# Tuning a nanobody against a pyridoxamine 5'-phosphate oxidase domain protein

A glutamate on a strand of the target sits at the heart of this site, with a serine and a tyrosine of the starting nanobody hydrogen-bonded to it and the CDR3 loop resting alongside. The target is a pyridoxamine 5'-phosphate oxidase N-terminal domain-containing protein. All structures and binding effects here are computed, and none is an experimental measurement.

Target sequence: MTKLDDDARKILEGKNFIFLATVNPDGSPQVTPTWVDTDGHYVLINTAVGRVKHRNVKKNPQVALAITEQGNPYKLVMIKGRVIEEVTGHVAEDHIDKMAKKYTGAEKYQNRRPGEKRVLLKIEPHHVSRMR

Starting nanobody: DVQLVESGGGLVQPGGSLRLSCAASGRISSRFAMGWFRQAPGKEREFIGAIGGISGKTYYALSEKGRFTISRDNSKNTLYLQMNSLRPEDTAVYYCAAVLFRVSERSEDWDYWGQGTLVTVSS

Structure prediction before any mutation:
Amino acid sequence: MTKLDDDARKILEGKNFIFLATVNPDGSPQVTPTWVDTDGHYVLINTAVGRVKHRNVKKNPQVALAITEQGNPYKLVMIKGRVIEEVTGHVAEDHIDKMAKKYTGAEKYQNRRPGEKRVLLKIEPHHVSRMR
Amino acid sequence: DVQLVESGGGLVQPGGSLRLSCAASGRISSRFAMGWFRQAPGKEREFIGAIGGISGKTYYALSEKGRFTISRDNSKNTLYLQMNSLRPEDTAVYYCAAVLFRVSERSEDWDYWGQGTLVTVSS
């Protein structure tokens, strides 16, 4: 198990967008930008139940991630990892509100669609690398 | 095949404490999330809390935080619910549940269920 070092945690805690790569059922890649968080051990990504990335990780939990510091594309972290847990309910709904506050300043996430359910993905890093 | 067997229920006075156990057998491992639900007469099953499989992190329903503590002993493959400061409103059948991967407050998202153990809080 690979731990996130201080530099990786700092980039993940910042207002930087992470690019999450997942594997489609046919083996082809999907990449999407998203908000990111960490608890110091896992990479945390909040999405909606039923999105392509969510369906992909249910079938194949292997993921790759890339994140750059805003304004410095050469200060980056790349992570290979595995989704090891997902959480729904008030924990996931509160977490997307936390992310909205982090990235936009709003107290609540404003772009929920009718009937949308949030899901929090916990990603265990297996390999962490950087470009300097 | 997974079996979940709850024990430790019974009659307890208001303000008392009770510890429930859920013994898991079959393929339950550290990868399964395990949780507690309860069902009072005439009500739907209510999420109490859960412990994540690989993560080991505990999650609690918003309303139950503070009086109940969930723990798991992987060497005994057993989930526990420590209940303190019990109130008559805590009277319910308490269910153990397990699922691979997802921790959810919704009972329909859990794959395996025990038969339940009755807790009665009364004078």

Numbering runs sequentially along each chain, without an antibody scheme. The glutamate is target Glu85, within a stretch running from Val83 to Val91. Each candidate mutates the baseline, meaning the best nanobody so far, and is compared with it.

## R102H and S104Y

Predicted affinity falls after R102H and S104Y. In the baseline's CDR3, Arg102 forms a salt bridge with target Glu86, despite lying near the positive Lys58, and Ser104 hydrogen-bonds to target Thr88. The candidate cannot be placed reliably. Losing the charge or crowding the serine's position could be responsible, and neither mutation is kept.

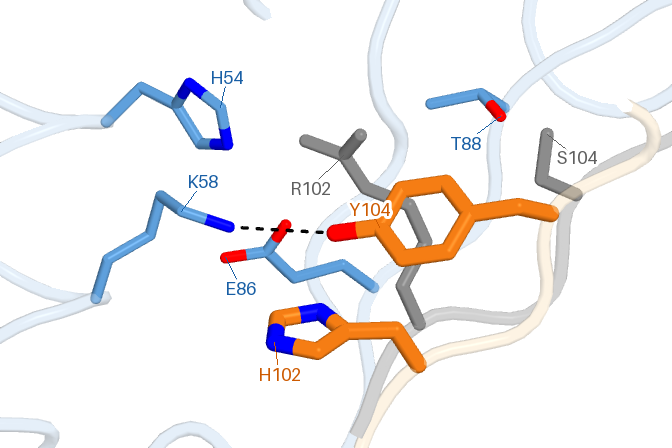
R102H and S104Y near target Lys58, Glu86 and Thr88, with old side chains gray, new ones orange and target residues blue. Only one of the repeated predictions is pictured each time, with dashes for its possible hydrogen bonds; the text counts only contacts that most of the models share.

## F101M

Per the model, F101M probably enhances recognition of the target. Phe101 in CDR3 lies against target Val83, Glu85 and Glu86. Methionine instead contacts target Ile84 and makes a backbone-to-backbone hydrogen bond with Glu86, while binder Val103 gains a backbone hydrogen bond to target Thr88. The flexible side chain may help the loop settle along the strand. This becomes the baseline.

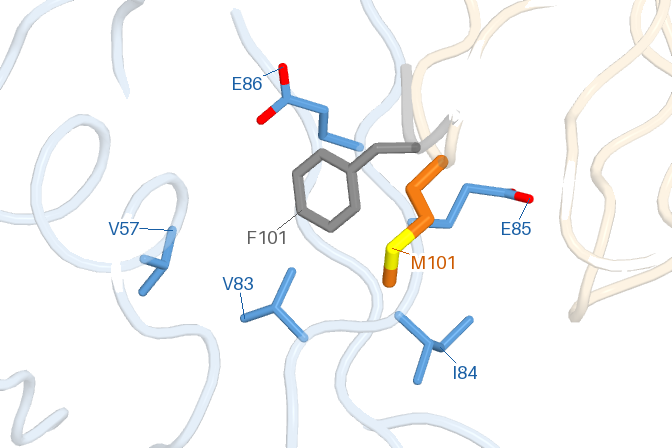
F101M beside target Val83, Ile84, Glu85 and Glu86.

## G53R and R102N

With G53R and R102N, the binder is predicted to hold the target much less firmly. Gly53 in CDR2 only grazes target Glu85, and binder Arg102 leans on Glu86. No dependable arrangement emerges for the candidate, so either an awkward new arginine or a shortened residue 102 could explain the loss. Both are dropped.

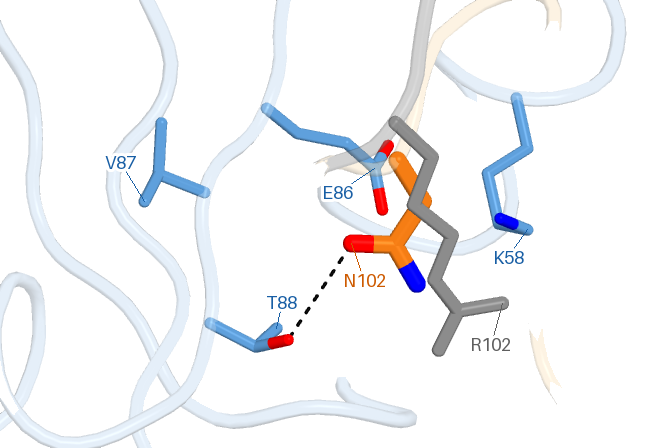
R102N near target Lys58 and Glu86.

## L100F and V103I

The CDR3 pair L100F and V103I is flagged by the prediction as probably tighter than the baseline. Position 100 has no lasting target contact before or after. Ile103 retains valine's packing against target Glu85 and Val87 and its backbone bonds to Glu86 and Thr88.

Elsewhere, binder Ser104 loses its bond to target Thr88, and binder Glu105 stops packing against His90. Isoleucine's extra carbon may fill space better, or Phe100 may shape the loop, but the contacts do not explain the gain. Both mutations carry forward.

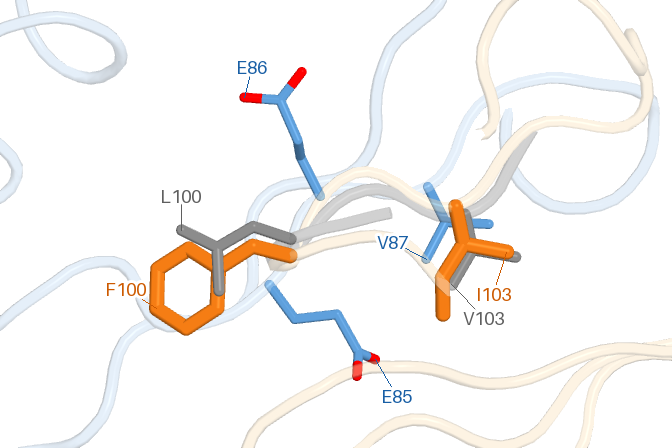
V103I and L100F with target Glu85, Glu86 and Val87.

## G52D and I103F

Computed affinity drops sharply after G52D and I103F. Gly52 in CDR2 and Ile103 both adjoin target Glu85 in the baseline. Aspartate would bring negative charge toward that glutamate, and phenylalanine may overfill the space beside target Val87. Without a trustworthy structure, these remain inferences. The baseline stands.

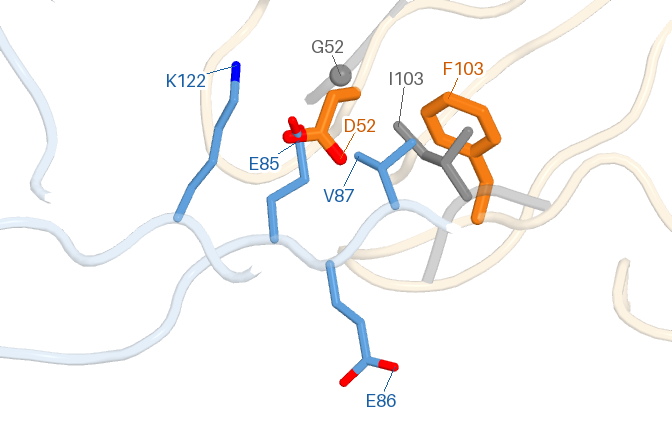
I103F and G52D laid onto the earlier design's pose, near target Glu85, Val87 and Lys122.

## S55F and S104T

Per the model, S55F with S104T probably impairs recognition severely. Ser55 in CDR2 touches target Tyr42 and hydrogen-bonds to Glu85, whereas binder Ser104 now only brushes Thr88. The candidate's placement is uncertain. Phenylalanine cannot supply the serine's hydrogen bond, a plausible cost, although threonine may contribute too. Neither is retained.

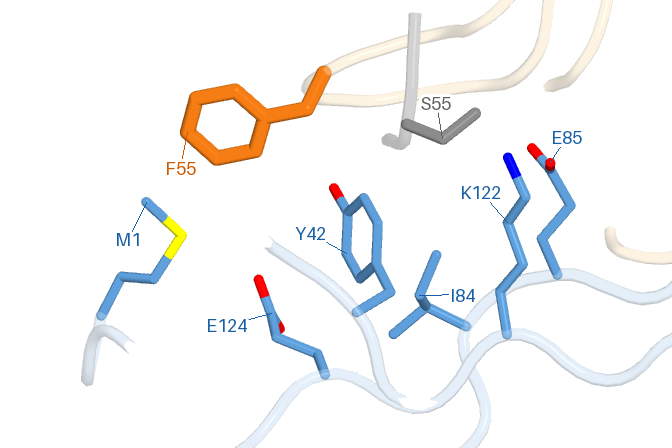
S55F overlaid on the earlier design's pose, beside target Tyr42, Ile84 and Glu85.

## S55W and M101L

With S55W and M101L, the binder is expected to grip the target far less firmly. Tryptophan replaces the small hydroxyl group bonded to target Glu85, while branched leucine replaces the methionine now lying along target Val83 and Ile84. Either could spoil the fit, and the model finds no convincing complex. The baseline is unchanged.

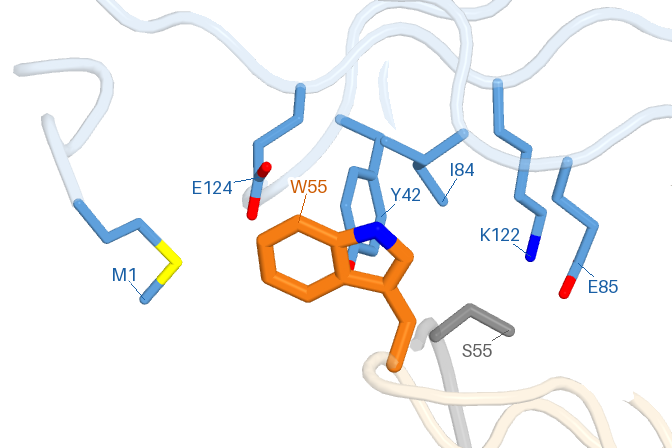
S55W superimposed on the earlier design's pose, near target Tyr42 and Glu85.

## M101L and I103V

The model flags M101L with I103V as probably much looser than the baseline. Both positions normally pair with the target's backbone, but their new contacts cannot be assigned. Valine served at 103 in earlier baselines, so suspicion falls more on Leu101, though it is never tested alone. Both mutations are discarded.

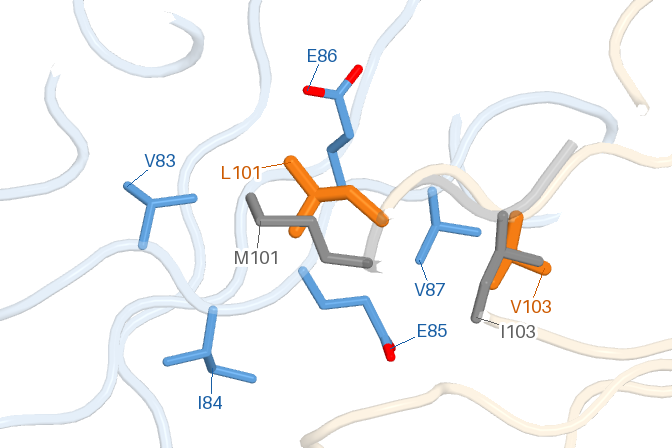
I103V and M101L along target Val83 through Val87.

## G53L and M101F

Predicted affinity is essentially unchanged after G53L and M101F. Leu53 finds no steady partner, where glycine had skimmed target Glu85. Phe101 keeps the backbone bond to target Glu86 but trades packing against Val83 and Ile84 for Lys58, Glu85 and Glu86.

Binder Arg31 gains contacts with target Pro61 and the Val83 backbone, while binder Glu105 loses its bond to the His90 backbone. These shifts may cancel out, and the baseline stays.

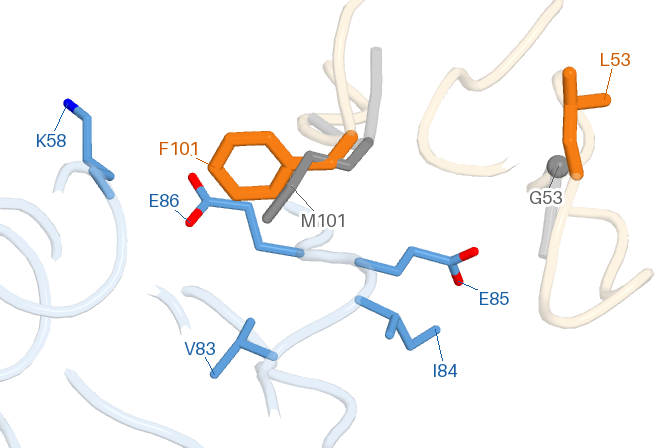
M101F and G53L with target Lys58 and Val83 through Glu86.

## Y59F and S104T

Per the model, Y59F with S104T probably weakens recognition greatly. Tyr59 in CDR2 hydrogen-bonds to target Glu85 and Lys122 and lies against Glu85, Val87 and Val91. Phenylalanine keeps the ring but lacks the bonding hydroxyl, a likely liability. However, no reliable pose results, and S104T, beside target Thr88, appears in an earlier large loss as well. Neither is adopted.

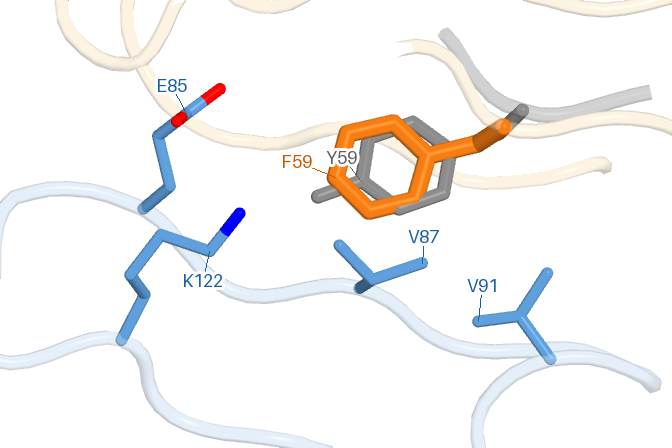
Y59F among target Glu85, Val87, Val91 and Lys122.

## M101Y and R106W

With M101Y and R106W, the modelled hold on the target is far weaker. Trp106 in CDR3 removes a positive charge near target Lys117 and contacts both it and Thr88. Tyr101 preserves methionine's contacts and adds packing against target Glu86, while binder Arg102 and Ser104 recover their salt bridge and hydrogen bond.

Against that, binder Tyr59 loses packing with target Glu85, binder Ile103 loses it with Val87, and binder Lys57 approaches the like-charged target Lys122. Those central changes may outweigh the added contacts. The candidate is set aside.

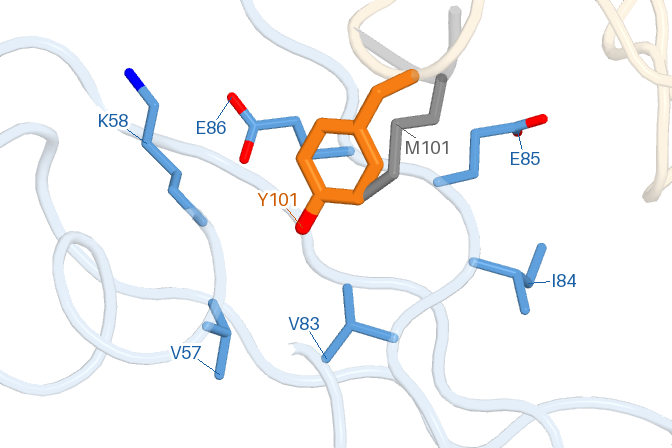
M101Y beside target Val83, Ile84 and Glu86.

## I54Q and M101F

I54Q with M101F is flagged in the prediction as probably far looser than the baseline. Gln54 in CDR2 retains isoleucine's contact with target Ile84 and adds a backbone hydrogen bond to Tyr42. Phe101 extends methionine's packing to target Glu85 and Glu86, while binder Glu105 leaves Gly89. The contacts do not account for so large a loss, although a polar amide may suit target Ile84 poorly. The baseline remains.

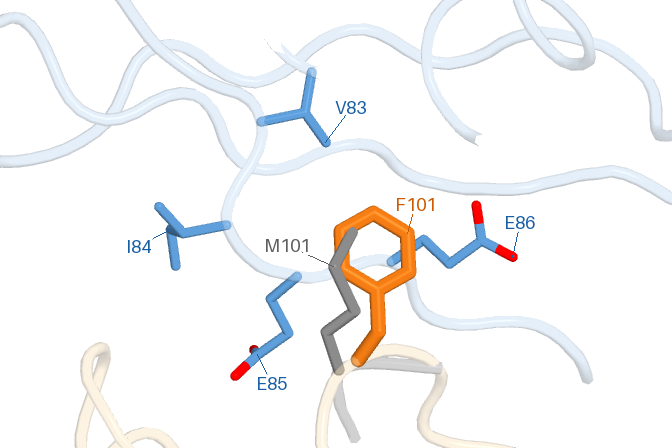
M101F against target Val83, Ile84, Glu85 and Glu86.

## I103L

Expected affinity is greatly reduced after I103L alone. Leucine keeps the backbone pairing with target Glu86 and Thr88 and still touches Val87. It loses the packing against Glu85 and a further bond to Thr88, and binder Tyr59 also stops packing against Glu85. Since leucine and isoleucine are isomers, the position of the branch appears to matter here. Ile103 stays.

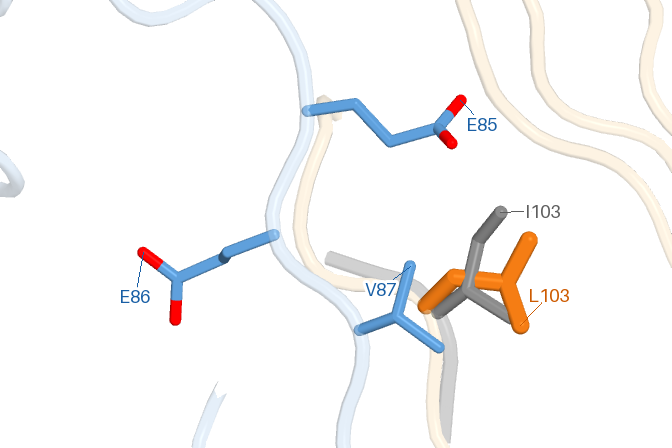
I103L next to target Glu85, Glu86 and Val87.

## F32Y and K57S

Per the model, F32Y with K57S probably improves recognition. Position 32 in CDR1 has no persistent target contact with either ring. In CDR2, Lys57 scarcely reaches target Lys122, whereas serine hydrogen-bonds to it. Exchanging a like charge for a bonding partner is a plausible explanation, though an indirect effect of Tyr32 cannot be excluded. Both join the baseline.

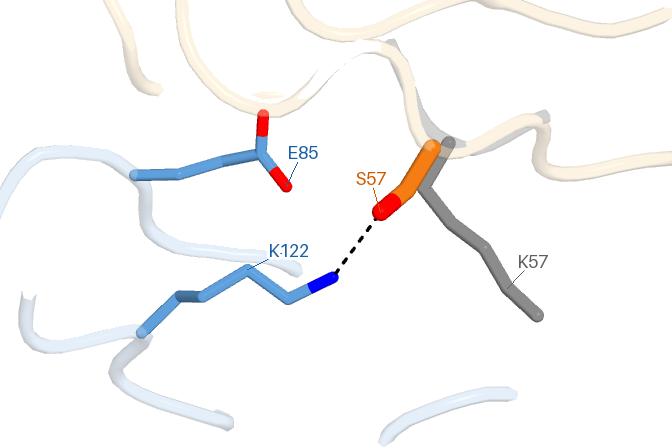
K57S near target Lys122 and Glu85.

## M101F and I103L

With M101F and I103L, the binder is predicted to hold on much less firmly. Phe101 gives up packing against target Val83 and gains it against Glu86. Leu103 keeps isoleucine's contacts and adds a backbone bond to target Thr88. These small differences explain little, but the result agrees with that of I103L alone. Neither mutation is kept.

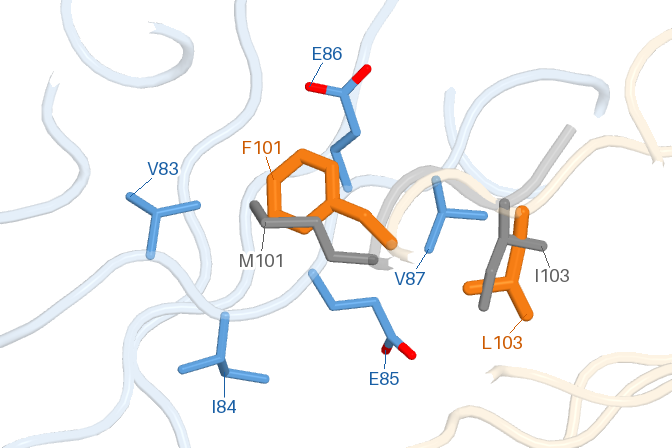
I103L and M101F along target Val83 through Val87.

## The resulting design

The best design combines F32Y, K57S, L100F, F101M and V103I. Its predicted binding is far better than that of the starting nanobody, with moderate confidence in the modelled interface.

Final sequence: DVQLVESGGGLVQPGGSLRLSCAASGRISSRYAMGWFRQAPGKEREFIGAIGGISGSTYYALSEKGRFTISRDNSKNTLYLQMNSLRPEDTAVYYCAAVFMRISERSEDWDYWGQGTLVTVSS

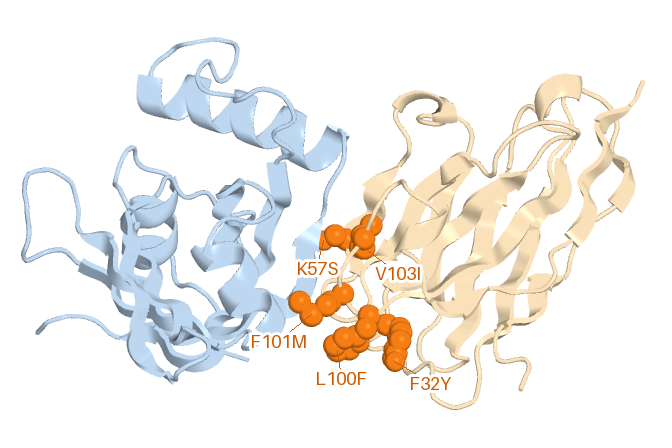
The whole final complex, with the target pale blue, the binder pale orange and side chains that differ from the start as orange spheres.

## What this target wants from a binder

The predictions favor a CDR3 whose backbone pairs with target Glu86 and Thr88. Flexible methionine at binder position 101 covers target Val83 to Glu85, and isoleucine at 103 fits against Glu85 and Val87. Between them, binder Arg102 rests on target Lys58 and Glu86.

In CDR2, the favored pattern is hydrophobic Ile54 against target Ile84, together with a set of hydroxyl groups: Ser55 for target Glu85, Ser57 for target Lys122, and Tyr59 for both.

The clearest thing to avoid in the binder is leucine at 103. Paired mutations also argue, less directly, against aspartate at 52, glutamine at 54, large rings at 55 or 103, losing the hydroxyl at 59, leucine at 101, and replacing Arg102 or Ser104. Extra contacts alone do not ensure better predicted binding, and the fit around target Glu85 appears to matter more.